Mutational analysis of a minibinder against a phage protein

The target was a phage protein, or possibly one domain of it, with the sequence: MKKKFTEDQAREIGEKLGIKWDKFDVDQFRRGMDVELEHGSRDALTNVTEDDPLVTGKIALAHLNEFPDYYDRLEKMEKEAEEFWGIEELKIK

The starting minibinder had the sequence: SRYTPEEGERIAELVEEAARRIPRLSEEDVEALVEAARRAVREIEERGPEEVYRRLSREPGGGLSGRLRPLFLVFLFQAHSAVLAERARR

In silico complex, binder last:
């Protein structure tokens, strides 16, 4: 997946959202923002972010508040699905 | 924290739409994925999404075969993310 947000951009958004960086770091949040932007921009049926960095950050934050390792878990699940089904069109990358 | 009935229906719709894009899934496979999604939705409406998604990340429910489980988890997590995005825009 192509990197879309820099660490500085993610830090700025995270500070606006009140992130304290005590449960996850800025790079984990940045990875999450990349994932959520990519998923939104690829799926016209569920493209609710419209590439808005603040909305993208809110989604990533909501996930990281549920599980600080959410994007590691998601990556593992997506890789398993892709390997088992061999389908690039799943839009899970 | 809990989904509204409308959000729960949105989850089920998104899972079905995703499943129907996979040519190798039979109608029986699609029905099984949608049924699993509706069970998860009912549980989310009762207990909230945090507890259910935590459980599902370890042992997803729904009586799915092993080959459908990875697809179900991905589709459900994607649908959950769409609902969170809609909430974030309010």
């Amino acid at each position: 997946m192509k990197k879309k947000f820099t660490e500085d951009q993610a830090r700025e958004i995270g500070e606006k959202l009140g992130i304290k960086w005590d449960k996850f770091d800025v790079d984990q949040f940045r990875r999450g923002m990349d994932v959520e932007l990519e998923h939104g921009s690829r799926d016209a049926l569920t493209n609710v972010t419209e590439d808005d960095p603040l909305v993208t950050g809110k989604i990533a934050l909501a996930h990281l508040n549920e599980f600080p390792d959410y994007y590691d878990r998601l990556e593992k699940m997506e890789k398993e699905a892709e390997e088992f089904w061999g389908i690039e069109e799943l839009k899970i990358k | 924290s809990r989904y509204t009935p409308e959000e729960g229906e949105r989850i089920a719709e998104l899972v079905e739409e995703a499943a129907r894009r996979i040519p190798r899934l039979s109608e029986e496979d699609v029905e099984a994925l949608v049924e699993a999604a509706r069970r998860a939705v009912r549980e989310i409406e009762e207990r909230g999404p945090e507890e259910v998604y935590r459980r599902l990340s370890r042992e997803p429910g729904g009586g799915l075969s092993g080959r459908l489980r990875p697809l179900f988890l991905v589709f459900l997590f994607q649908a959950h993310s769409a609902v969170l995005a809609e909430r974030a825009r309010r």

All structures and binding effects described here were predicted by computation rather than measured in the laboratory.

Given F77→W/Q78→R/S81→Q, the binder was predicted to bind worse than the starting design, which remained the running best. Binder F77 had rested on target Y70 and M77, Q78 had touched target I92, and S81 had hydrogen-bonded to target E36 and H63. The larger replacements may have crowded this face of helix 4, but the variant could not be placed reliably.

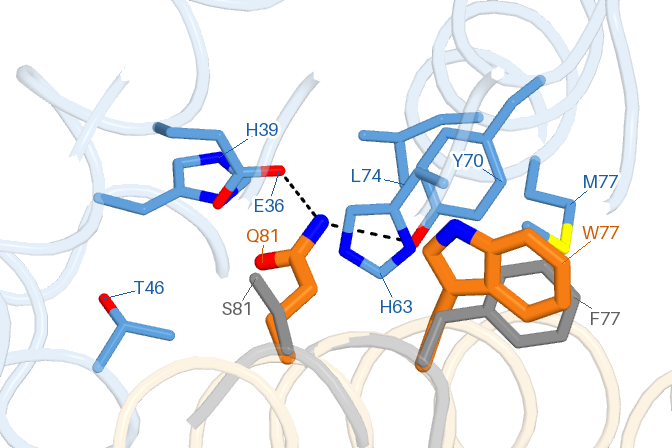
F77→W and S81→Q near target E36, H63, Y70 and M77, with old side chains gray, new ones orange and target residues blue. Dashes in these pictures mark polar contacts in a single prediction; the discussion ignores those that don't recur across predictions.

The predicted consequence of P49→L/E50→R/Q78→E was strengthened binding, and all three mutations were carried forward. In helix 3, P49 and E50 had only grazed the target, whereas L49 and R50 both lay against its loop residue F67. Covering this aromatic ring plausibly outweighed the repulsion between the binder's new E78 and the target's own E78, although the individual contributions were not separated.

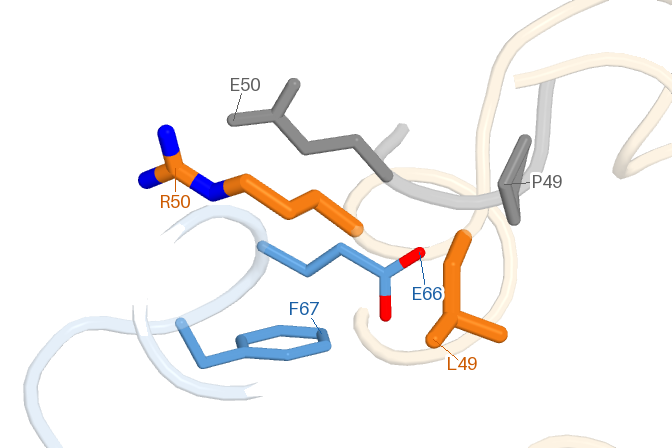
P49→L and E50→R beside target E66 and F67, with the old binder laid onto the new pose.

In the L73→V/F77→L/A85→S variant, predicted recognition was far poorer than in the running best. Binder L73 had contacted target M77, F77 had spanned target F67, Y70 and M77, and A85 had met target I59. No dependable binding mode emerged, perhaps because smaller or more polar side chains covered these hydrophobic residues less well.

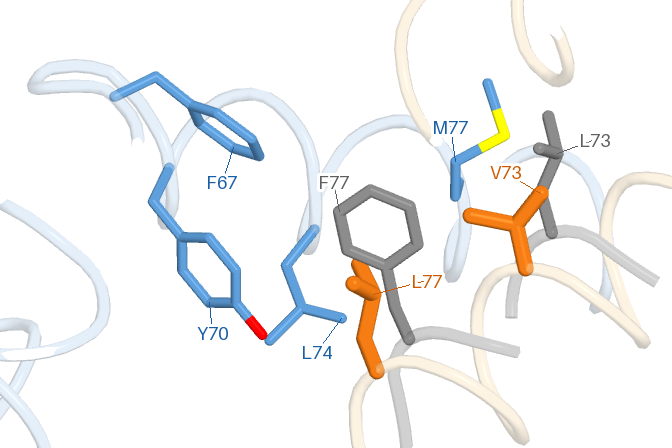
L73→V and F77→L near target F67, Y70 and M77.

Against the running best, S1→M was predicted to leave binding about the same, and it was not kept. The binder's terminal serine had no steady partner, and methionine only brushed target E66.

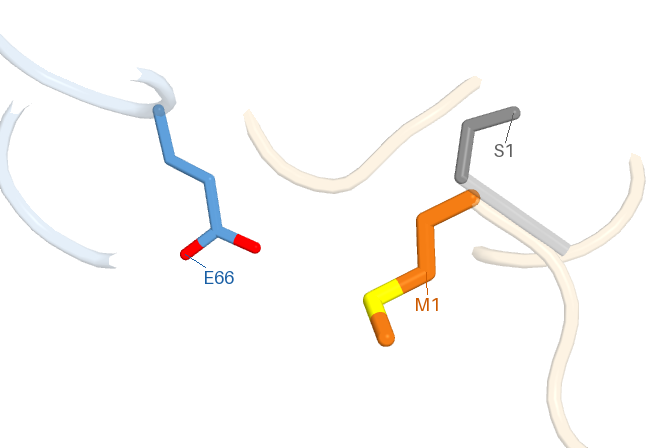
S1→M near target E66.

Predicted affinity for the L73→M variant went up, making it the running best. Both side chains lay against target M77, while binder F77 lost its contact with target F67. The flexible, unbranched methionine may have fitted more comfortably, but the contacts alone did not explain the gain.

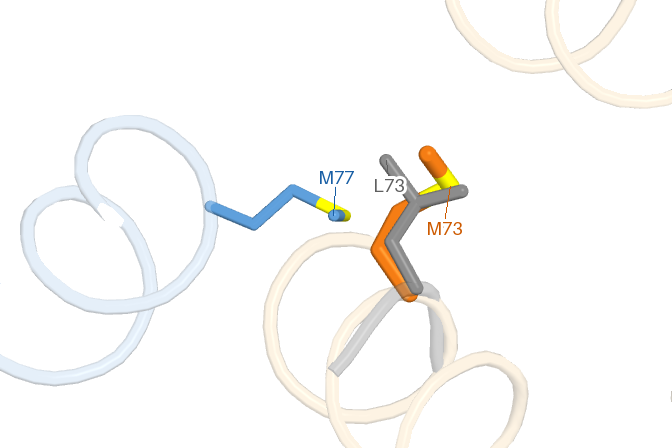
L73→M beside target M77.

Compared with the running best, the binder carrying R24→W/P70→Y/L71→W showed a large loss of predicted affinity. Loop residue R24 had engaged target W85 and E89, and in helix 4, P70 had sat against target E80, A81 and F84, and L71 against target W85. The aromatic replacements may have been too bulky for this region, though the resulting complex was too uncertain to tell.

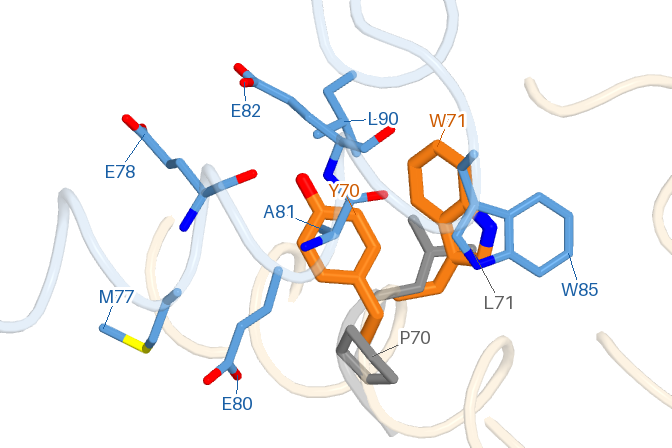
P70→Y and L71→W near target E80, A81 and W85, with the variant laid onto the earlier design's pose.

Given S81→H, the binder was expected to bind far worse than the running best. This helix 4 position exchanged a hydrogen bond to target H63 for one to target E36, while binder H80 and A85 lost their packing against target E66 and I59, respectively. The larger ring probably kept the helix from seating closely.

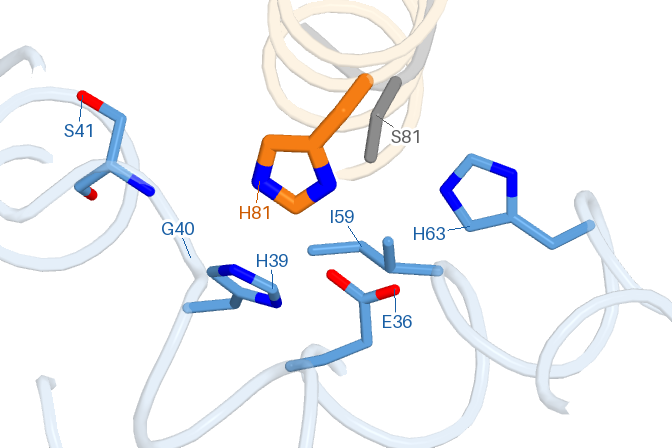
S81→H among target E36, H39, I59 and H63.

The computed consequence of H80→Q was weaker binding than in the running best. Histidine, also in helix 4, had both hydrogen-bonded to and lain against target E66, whereas glutamine bonded to target Y70 instead. Binder R24, L84 and A88 also lost contact with target E89, H63 and K58, respectively. Hydrogen-bonding ability alone apparently could not replace the ring's fit against E66.

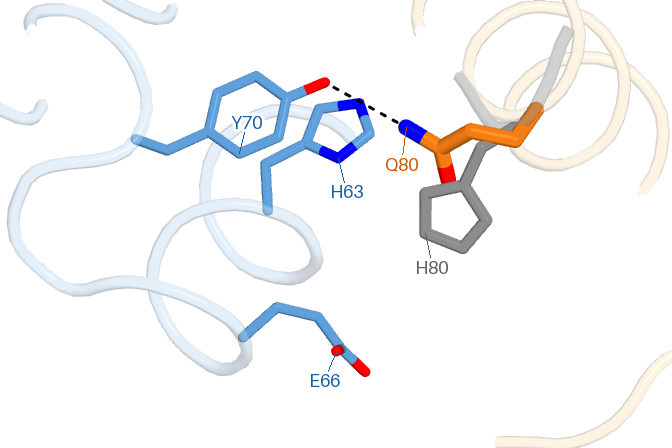
H80→Q near target H63, E66 and Y70.

In the Y53→K/L71→Y/M73→F variant, modelled recognition fell far below that of the running best. From helix 3, Y53 had bridged target F67, R73 and M77, while binder L71 and M73 had met target W85 and M77. Lysine removed a broad ring and could have been repelled by target R73, and the other mutations added bulk. Without a trustworthy structure, these explanations could not be distinguished.

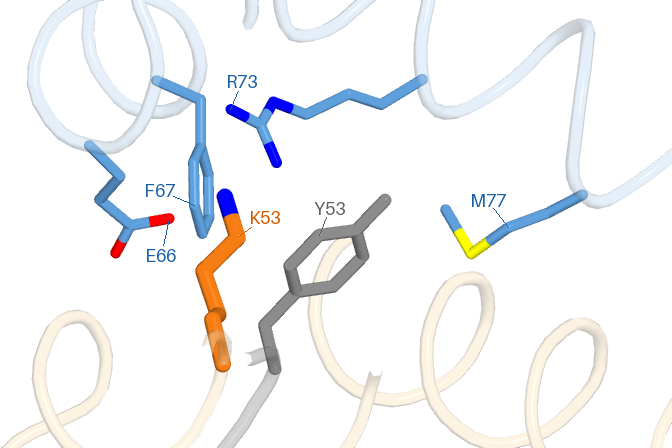
Y53→K near target F67, R73 and M77, with the variant laid onto the earlier design's pose.

Against the running best, I22→N/A37→Y/H80→S was predicted to give a much poorer binder. Loop position 22 still touched target E89, and position 37 in helix 2 still had no steady target contact. Binder S80, however, lost histidine's hold on target E66 and scarcely reached target H63 and Y70. Elsewhere, packing was gained at target L90 and I92, but the losses included that of binder L49 on target F67. Position 80 was a plausible cause, given the result of H80→Q, but was not isolated here.

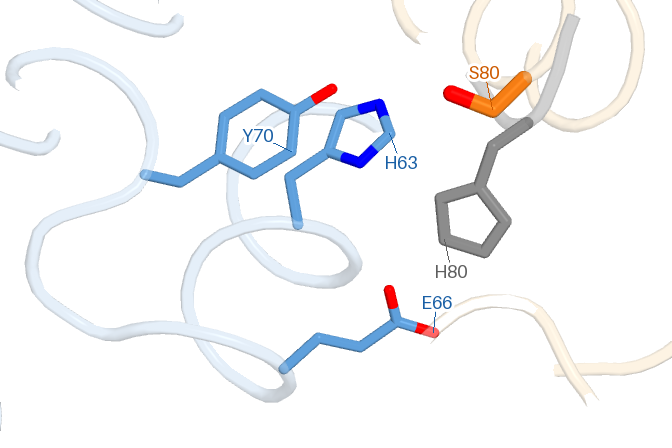
H80→S near target H63, E66 and Y70.

Predicted affinity for the L49→E variant dropped sharply from that of the running best. Leucine had covered target E66 and F67, whereas glutamate brought a negative charge close to E66 and probably repelled it. Binder R50, Y53 and P70 lost contact with target F67, R73 and F84, respectively. New interactions, including a hydrogen bond from binder S57 to target R73, did not compensate.

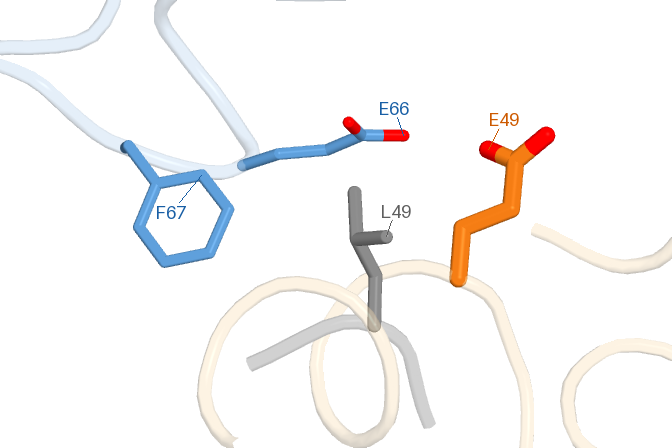
L49→E beside target E66 and F67.

Compared with the running best, the binder carrying P70→L showed a loss of computed affinity. Proline had nestled against target E80, A81 and F84, but leucine reached only E80, suggesting that the compact ring better matched this surface of the target helix.

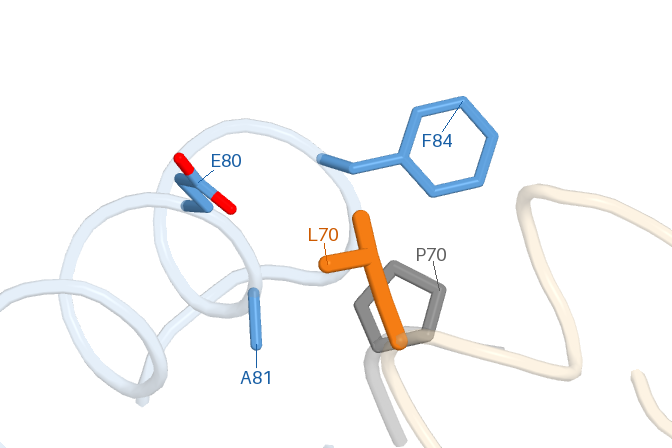
P70→L near target E80, A81 and F84.

Given R24→Q, the binder was predicted to bind better, and this design became the running best. Glutamine stayed against target W85 but gave up arginine's hydrogen bond to the W85 backbone and its salt bridge with target E89. Binder I22 and L71 gained contacts with target I87 and L90, respectively, and binder F77 exchanged target Y70 for F67. The added hydrophobic packing may have been worth more than the polar interactions, for which water competes.

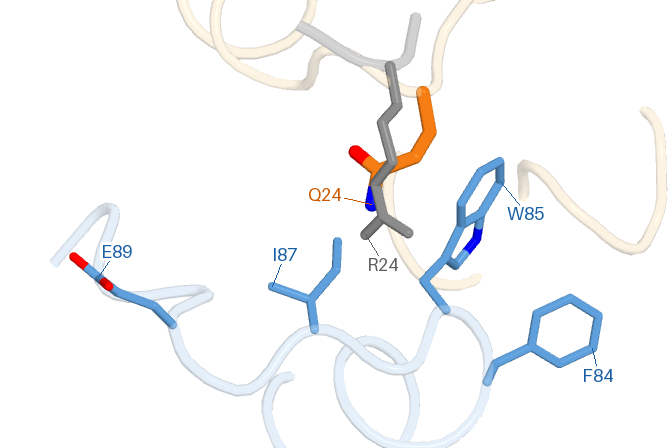
R24→Q near target F84, W85, I87 and E89.

The predicted consequence of Y53→H/V74→A/R89→K was greatly weakened binding relative to the new running best. Binder Y53 had covered target F67, R73 and M77, V74 had fitted among target M77, E78 and L90, and R89 had reached target V48. Each replacement was smaller and may have left a gap, although no reliable arrangement was obtained.

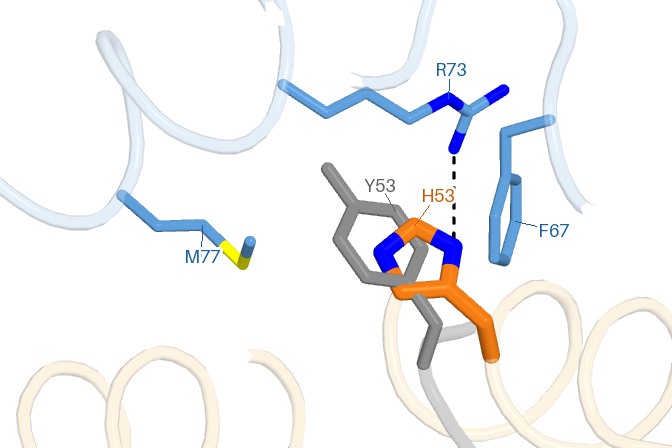
Y53→H near target F67, R73 and M77.

In the L49→P/V74→E/E78→Y variant, predicted recognition was far poorer than in the running best. The mutations removed the leucine lying on target E66 and F67, put a charge where valine had met target M77, E78 and L90, and enlarged the residue touching target I92. A carboxylate among hydrophobic and acidic neighbours was a likely liability, but the modelled complex was too uncertain to assign a cause.

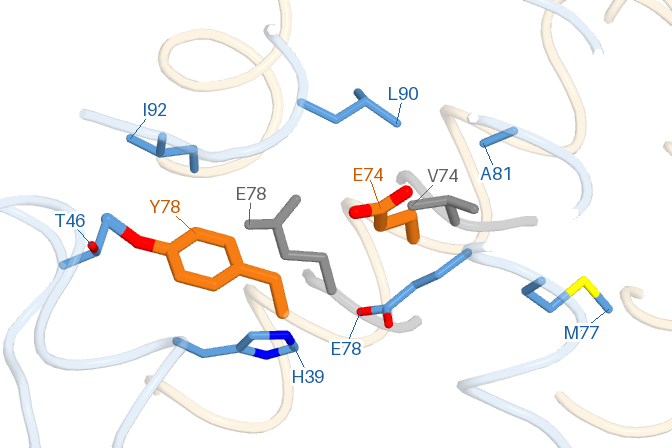
Binder V74→E and E78→Y near target M77, E78, L90 and I92.

Against the running best, L71→R was predicted to yield a far poorer binder. Leucine had lain against target W85 and L90, a nonpolar setting that presumably suited a long, charged side chain badly. The variant had no well-defined placement on the target.

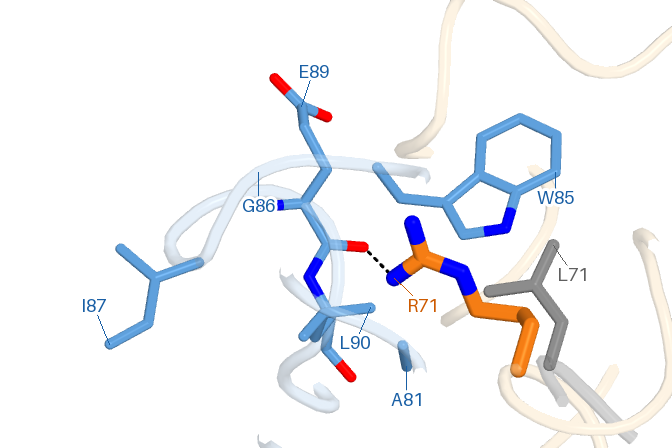
L71→R near target W85, I87 and L90.

Predicted affinity for the L71→Y variant fell far below that of the running best. No convincing complex replaced the one in which leucine met target W85 and L90. Since tyrosine is uncharged, this result and that for arginine together suggested a site restricted in size or shape, and possibly intolerant of polar groups.

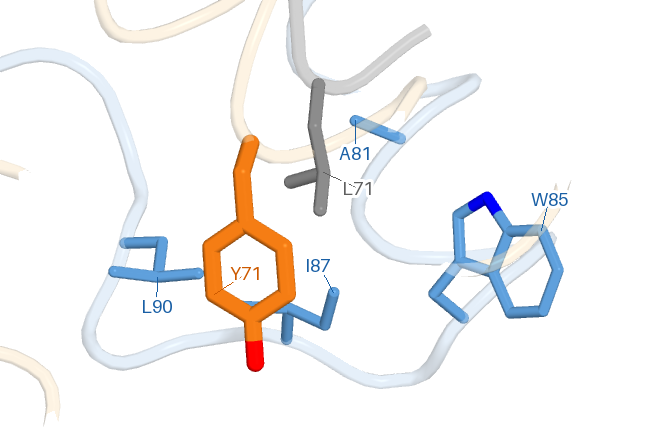
L71→Y near target A81, W85, I87 and L90.

The best design overall carried R24→Q/P49→L/E50→R/L73→M/Q78→E. Its interface was modelled with confidence, and it was predicted to bind far better than the starting design. Its sequence was: SRYTPEEGERIAELVEEAARRIPQLSEEDVEALVEAARRAVREIEERGLREVYRRLSREPGGGLSGRLRPLFMVFLFEAHSAVLAERARR

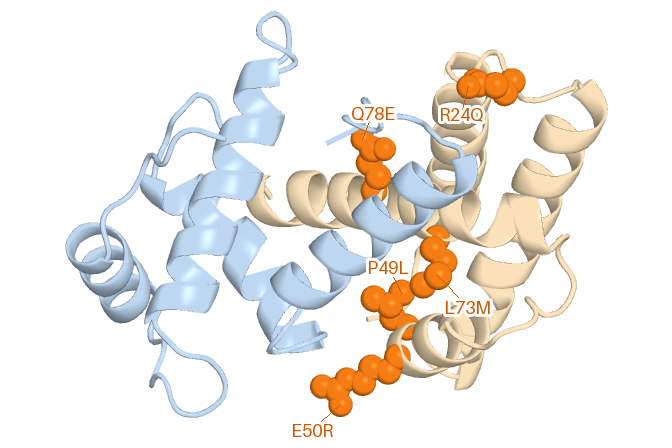
The final complex, with the target pale blue, the binder pale orange and side chains that differ from the start shown as orange spheres.

Taken together, the predictions favored a closely fitted hydrophobic face on binder helix 4. This comprised a compact P70 against target E80, A81 and F84, an aliphatic L71 against target W85 and L90, and a flexible M73 on target M77. Binder V74 and the aromatic F77 also met target M77, although they were changed only alongside other residues. Further along the helix, specific polar side chains were preferred: histidine at position 80 for target E66, and a small serine at 81 for target H63.

On the flanks, the predictions favored covering target F67 with L49, R50 and Y53 from helix 3, and placing a neutral glutamine at loop position 24 beside target W85. They disfavored a negative charge at binder position 49, larger side chains at 70, 71 and 81, and loss of the histidine at 80, as well as combined mutations that shrank the side chains around target M77.